The target is a PemK/MazF family toxin from a type II toxin-antitoxin system of Euryarchaeota: MPKQGEIWTAPFPYFDDRGKLTFKIRPTLIVSNDEFNDNALDVIICQISRFEYERILKLPSKMRSKIKIITNNDLDPNTSGKLRNISIIKPYKLFSISKDKLNNYKFIGKLKPKAMSEISLVLKEVFQTENISSQDTP

The starting binder is a nanobody: QVQLQESGGGLVQAGGSLRLSCAASGTTSGIVYTGWYRQAPGKERELVAGILSDGKTNYADSVKSRFTISRDNAKNTVYLQMNSLKPEDTAVYYCAALSSDGPPTIYWGQGTQVTVSS

Co-folded model of the target and the binder:
Amino acid sequence: MPKQGEIWTAPFPYFDDRGKLTFKIRPTLIVSNDEFNDNALDVIICQISRFEYERILKLPSKMRSKIKIITNNDLDPNTSGKLRNISIIKPYKLFSISKDKLNNYKFIGKLKPKAMSEISLVLKEVFQTENISSQDTP
Amino acid sequence: QVQLQESGGGLVQAGGSLRLSCAASGTTSGIVYTGWYRQAPGKERELVAGILSDGKTNYADSVKSRFTISRDNAKNTVYLQMNSLKPEDTAVYYCAALSSDGPPTIYWGQGTQVTVSS
Repeated sequence: MPKQGEIWTAPFPYFDDRGKLTFKIRPTLIVSNDEFNDNALDVIICQISRFEYERILKLPSKMRSKIKIITNNDLDPNTSGKLRNISIIKPYKLFSISKDKLNNYKFIGKLKPKAMSEISLVLKEVFQTENISSQDTP
Repeated sequence: QVQLQESGGGLVQAGGSLRLSCAASGTTSGIVYTGWYRQAPGKERELVAGILSDGKTNYADSVKSRFTISRDNAKNTVYLQMNSLKPEDTAVYYCAALSSDGPPTIYWGQGTQVTVSS
């Protein structure tokens, strides 16, 4: 059963140089929470790509704050294998994939809680979400 | 917070060598990349060489085979060995580090002057 913070290979969409929607198998992070993951047919994943320092250094600081750079030190050492590269997580690049399809791909590992918490904060910032119940209290 | 201190600059004859050092202090465990940049008078700052926390390196085409970047993890220090120096290598050399602890943050040193006389 896929869980939040797990990294799986999965087909992830992008637009190629001609503007055509295509898919490439790459590492992805499950960002949907486990209540959702346990009850839905799908999980929600975000993009993981190779760290390219030149591109990161050229980003405006506001956009740089919307990504997370991860290394193998950010993975729970008890759960599995290794990322090939220093990687970036773009939490805002989201895709929904069925659990049945995800199970055809490879589990890589799981983020430590601190790294996952930083991802969750970026998602909250990008969506500017607040629970309606937290605003209903006078 | 990360502080970077460059050293090792100076005046050298063309064909000579220098070794620059970039010593990092503070919260250095999150550093995923350290790079050397240079800026000559009237020119934009440009990448010279970089080293990733996994040991992978990269070089500008103009310095390949002449410059070598390396790291001593015990000393939290990154080195740039510059051989076969040319007058066009004359610049202020800056160390930069990218930390992944929290939001990605770039730290810069104050710079060290390298002058290559013909």

The site spans the target's helical Y53, E54, I56, L57, R64, S65, K114 and E118, strand residues K68 and I69, and loop residues including F51, N85 and I86. Numbering is sequential along each chain, with no antibody scheme. All structures and effects on binding here come from computation, not experiment.

Q: What do D54S in CDR2 and P103L in CDR3 do to the starting nanobody?

A: They make it less likely to bind, by the model. Leucine rests against target S65 as proline does, but serine gives up the aspartate's contact with target I86, and binder K56 loses its hydrogen bond to target N85. A loosened CDR2 may be the cost.

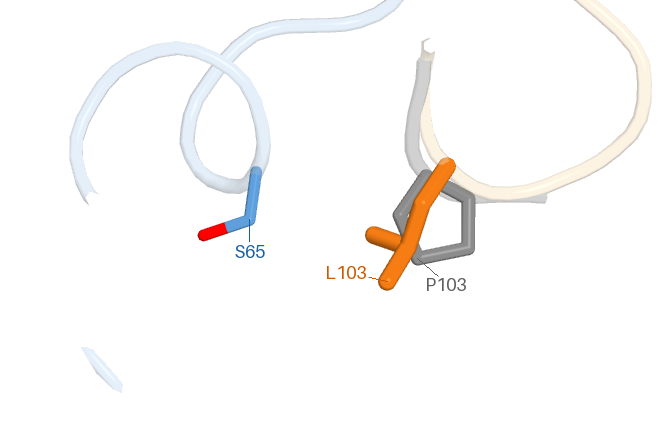
P103L beside target S65, with the old side chain gray, the new one orange and target residues blue. Only one of the repeated predictions is pictured each time, with dashes for its possible hydrogen bonds; a bond that most other predictions lack is treated as absent in the text.

Q: How about Y33R in CDR1 with P104Y in CDR3?

A: Binding becomes far less likely, by the model. The new tyrosine adds hydrogen bonds to the target backbone at R64 and I69. Arginine, however, brings charge against target F51 and Y53 and misses L57, while binder L47 and N58 let go of target Y53. The added bonds apparently cannot offset a disturbed aromatic patch.

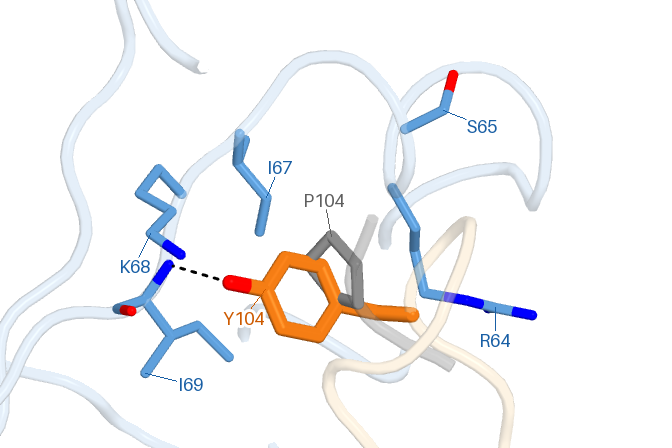
P104Y with target R64, S65, I67, K68 and I69.

Q: What follows from Y33N together with G102K in CDR3?

A: The model finds this design much less likely to bind and cannot place it reliably. Asparagine removes the ring that lies against target F51, Y53 and L57. Lysine replaces a flexible glycine that only grazes target K68 and E118. Either could be responsible.

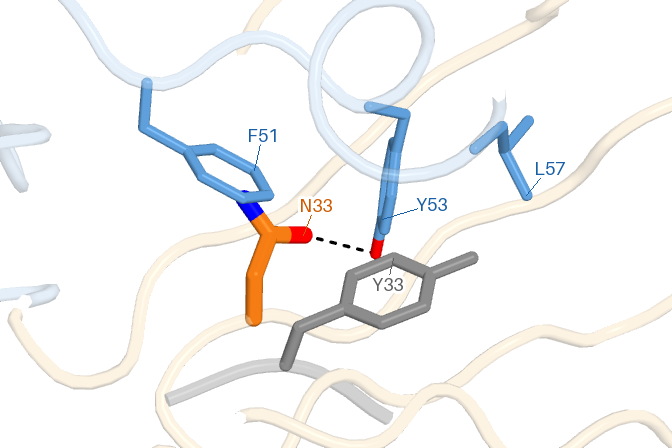
Y33N with target F51, Y53 and L57.

Q: And Y33I with S100E in CDR3?

A: The modelled chance of binding drops sharply, and the pose is uncertain. Isoleucine is hydrophobic but lacks tyrosine's flat face. Glutamate puts a larger, charged group where serine sits against target I69 and makes a backbone hydrogen bond to K68.

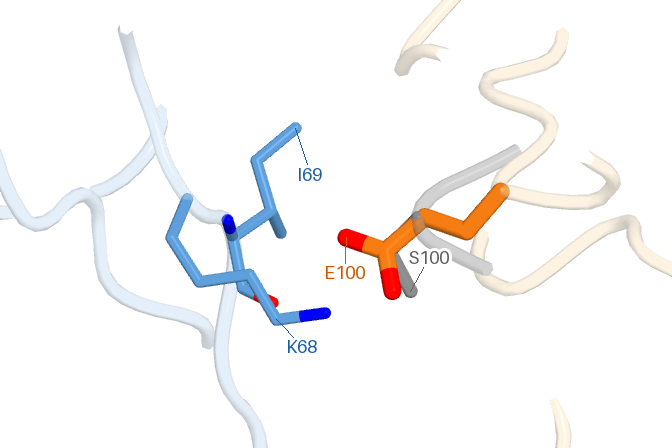
S100E with target K68 and I69.

Q: Does I106L, in CDR3, change anything?

A: By the model, binding is about as likely as before. Leucine keeps target L57 but loses R64, and the binder's framework Y37 slips off L57. These contacts seem to tolerate a modest change of shape.

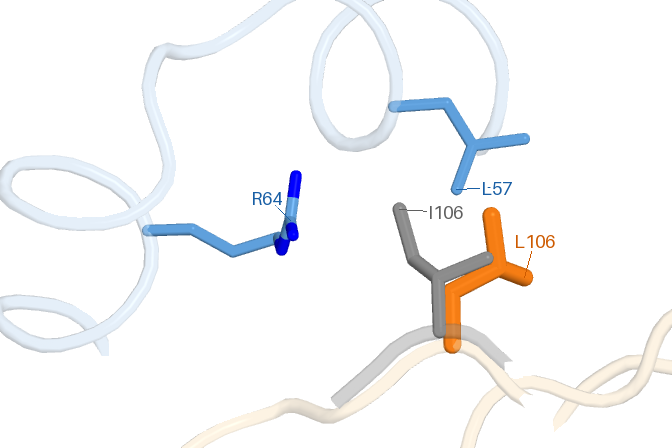
I106L with target L57 and R64.

Q: What happens with Y33T and P104L?

A: The design is far less likely to bind, by the model, with no dependable pose. Threonine offers target F51 and Y53 much less surface, and leucine removes the rigid proline lying against target R64 and I69. Both are plausible causes.

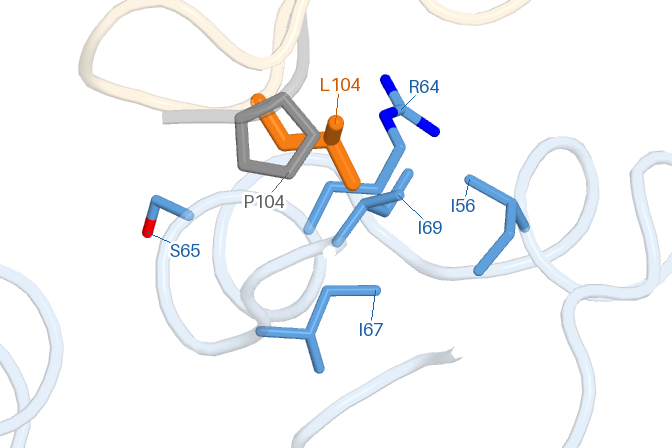
P104L with target I56, R64, S65, I67 and I69.

Q: How does the nanobody take S53D in CDR2 and D101F in CDR3?

A: It is less likely to bind, the model says. The new aspartate, like serine, only brushes target T71 and I86, and binder D54 loses I86. Phenylalanine ends D101's salt bridge with target K114 and finds no lasting partner. Escaping the like charge of target E118 seems insufficient compensation.

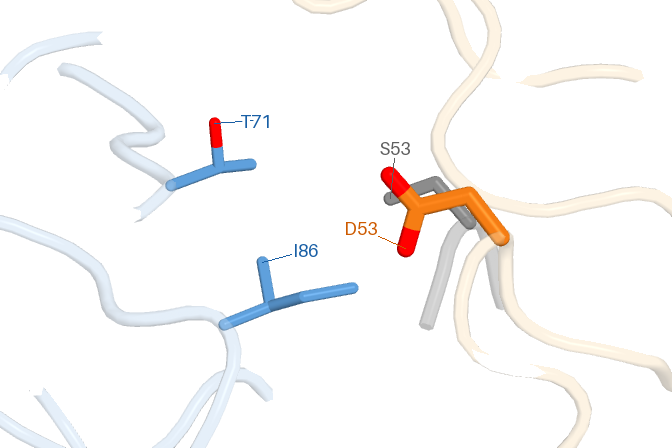
S53D with target T71 and I86.

Q: What about N58D in CDR2 with I106F?

A: This design is more likely to bind, by the model, and becomes the running best. Aspartate keeps the hydrogen bond to target Y53, though with less packing. Phenylalanine trades target R64 for I56 while holding L57, and binder V32 and L52 gain target F51 and Y53, respectively. Fuller hydrophobic coverage may help, but neither substitution is tested alone.

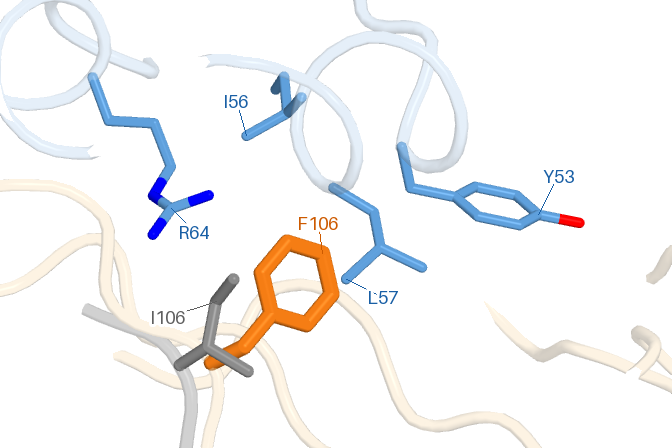
I106F with target Y53, I56, L57 and R64.

Q: Building on that, what do G50P and D54G in CDR2 do alongside P104A?

A: The model rates binding far less likely. The new proline reaches target Y53, and alanine retains R64, I67 and I69. But binder positions 52 and 54 both lose target I86, and binder K56 loses its bond to N85. Shuffling glycine and proline may also reshape the loops.

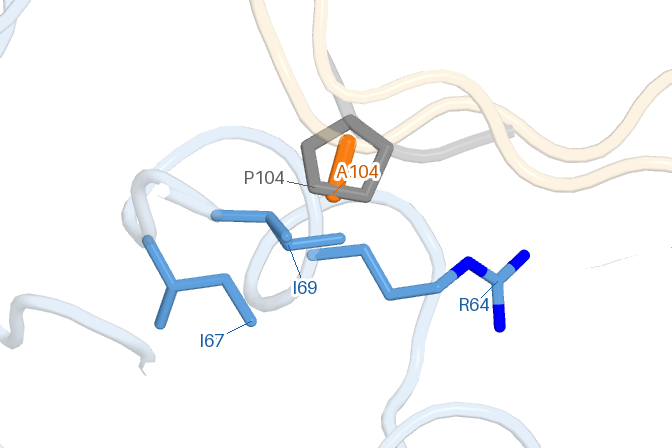
P104A with target R64, I67 and I69.

Q: What is the effect of Y33F alone?

A: Binding is more likely, by the model, so the running best now carries Y33F as well. Both rings lie against target F51 and Y53, so the contacts do not explain the gain. Perhaps the hydroxyl is costly to bury without a partner.

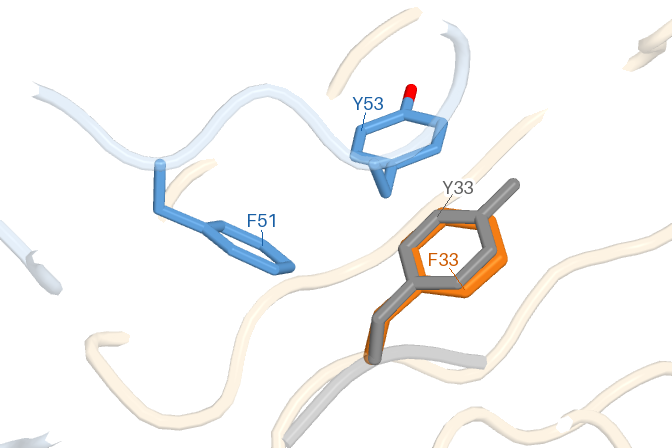
Y33F with target F51 and Y53.

Q: How do L52I, S53M and D54W fare together in CDR2?

A: They leave the modelled likelihood of binding essentially unchanged. Isoleucine keeps target F51 and Y53 but drops I86. Methionine reaches target T71, and tryptophan covers T71, N85 and I86. This edge appears to accept bulk without rewarding it.

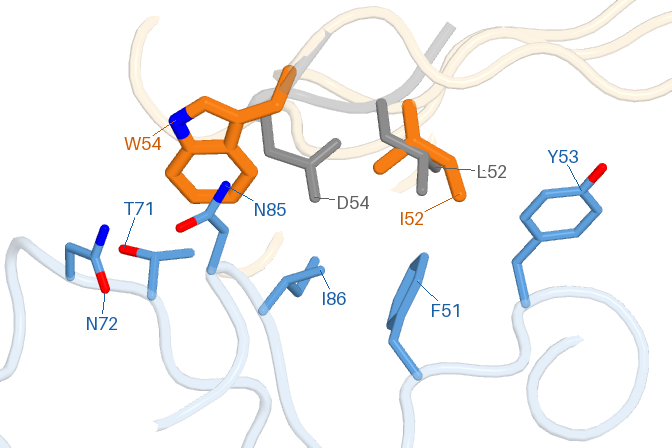
L52I and D54W with target F51, Y53, T71, N72, N85 and I86.

Q: What does L98I do in CDR3?

A: The design is about equally likely to bind, by the model. Branching closer to the backbone, isoleucine exchanges target I69 for Y53 while keeping F51 and I56, apparently an even trade.

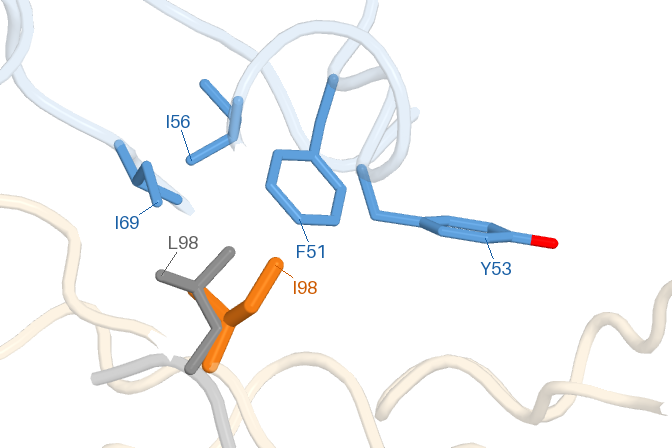
L98I with target F51, Y53, I56 and I69.

Q: Suppose L52I is paired with S100Y?

A: The pair is much less likely to bind, by the model. Isoleucine again loses target I86. Tyrosine stays on target I69, but the nanobody shifts, with binder L98 leaving I69 and P104 leaving I67. The larger ring may displace CDR3.

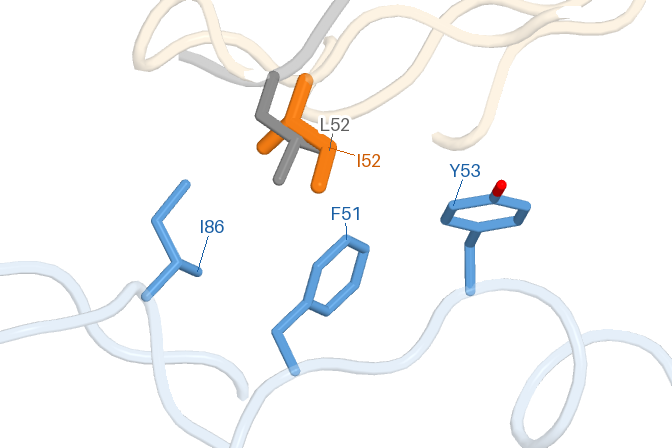
L52I with target F51, Y53 and I86.

Q: What comes of V32A in CDR1 with D58T and F106Y?

A: The model's prospect of binding falls steeply. Threonine preserves the hydrogen bond to target Y53, and tyrosine adds one to that residue's backbone while keeping I56 and L57. Alanine, though, gives up valine's packing against target F51 and I69. That gap is a plausible cause, as is the added hydroxyl in a hydrophobic spot.

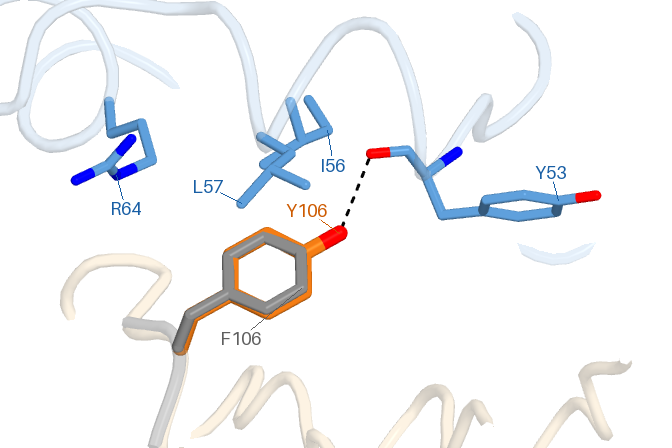
F106Y with target Y53, I56, L57 and R64.

Q: And S100Y by itself?

A: It leaves the nanobody less likely to bind, by the model. Tyrosine keeps target I69, adds T71 and hydrogen-bonds to D74, so the contacts do not account for the decline. A small residue may simply fit better. The steeper fall with L52I suggests that substitution adds a cost in this pairing.

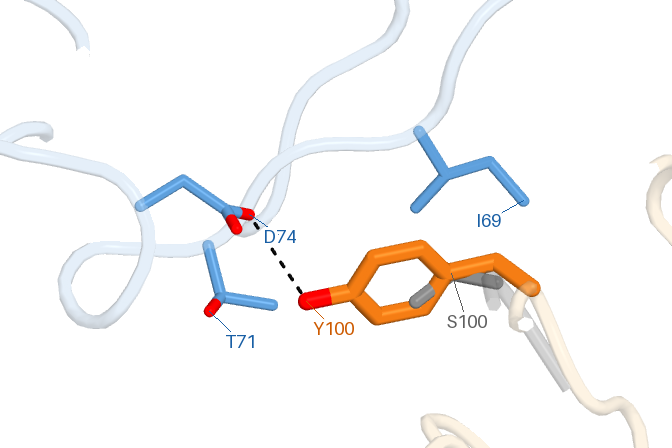
S100Y with target I69, T71 and D74.

Q: Where do F33M, L52V and P103I lead?

A: Binding stays roughly as likely, in the model. Methionine and valine both maintain target F51 and Y53, and isoleucine maintains S65, although binder positions 52 and 54 lose target I86. A long, flexible hydrophobic side chain can apparently stand in for the ring in this combination.

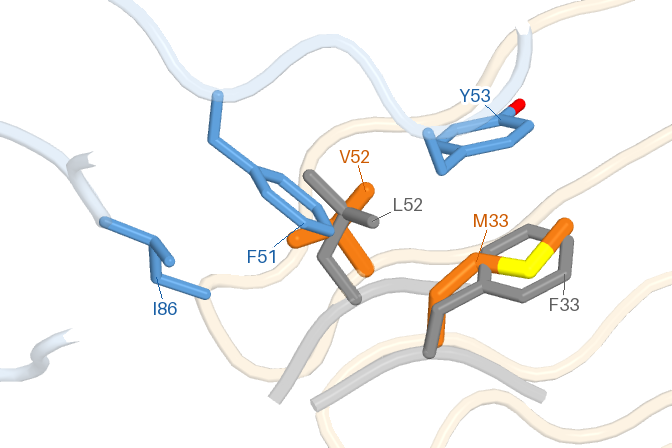
L52V and F33M with target F51, Y53 and I86.

Q: What do L98I, S99E and F106I do together in CDR3?

A: This design is more likely to bind, by the model, and takes over as the running best. I98 spans target F51, Y53, I56 and L57. The restored I106 exchanges target I56 for R64, and binder P104 gains a backbone hydrogen bond to R64, while binder L52 loses I86. Glutamate, like serine, has no stable partner. Since L98I alone is neutral, the isoleucines may complement each other, though a contribution from S99E cannot be excluded.

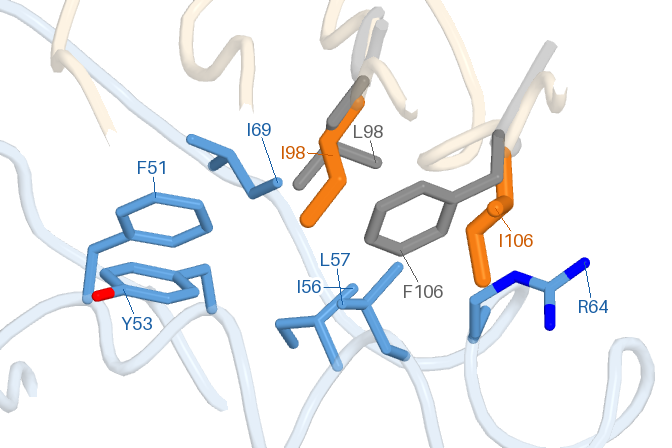
L98I and F106I with target F51, Y53, I56, L57, R64 and I69.

That design is the best overall. It carries Y33F, N58D, L98I and S99E, has a confidently predicted interface, and is far more likely to bind than the start, by the model: QVQLQESGGGLVQAGGSLRLSCAASGTTSGIVFTGWYRQAPGKERELVAGILSDGKTDYADSVKSRFTISRDNAKNTVYLQMNSLKPEDTAVYYCAAIESDGPPTIYWGQGTQVTVSS

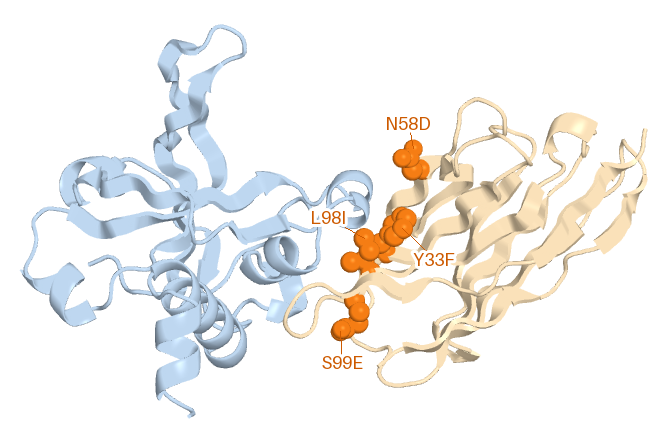
The final complex, with the target pale blue, the binder pale orange and side chains that differ from the start as orange spheres.

The predictions favor hydrophobic coverage of target F51, Y53, I56, L57 and I69, supplied by binder V32, F33, L52, I98 and I106. Phenylalanine at binder position 33 is the only substitution that helps on its own. Around this core, the favored design has binder D58 hydrogen-bonded to target Y53, K56 to N85, and D101 paired with K114, while a small S100 and rigid P104 hold the target backbone at K68 and R64.

The predictions argue against tyrosine at binder position 100. More tentatively, because these substitutions come in groups, they disfavor short or charged residues at 33, shrinking V32 or D54, and replacing D101 or P104. Extra contacts at the rim seem to matter less than a close fit over the hydrophobic center.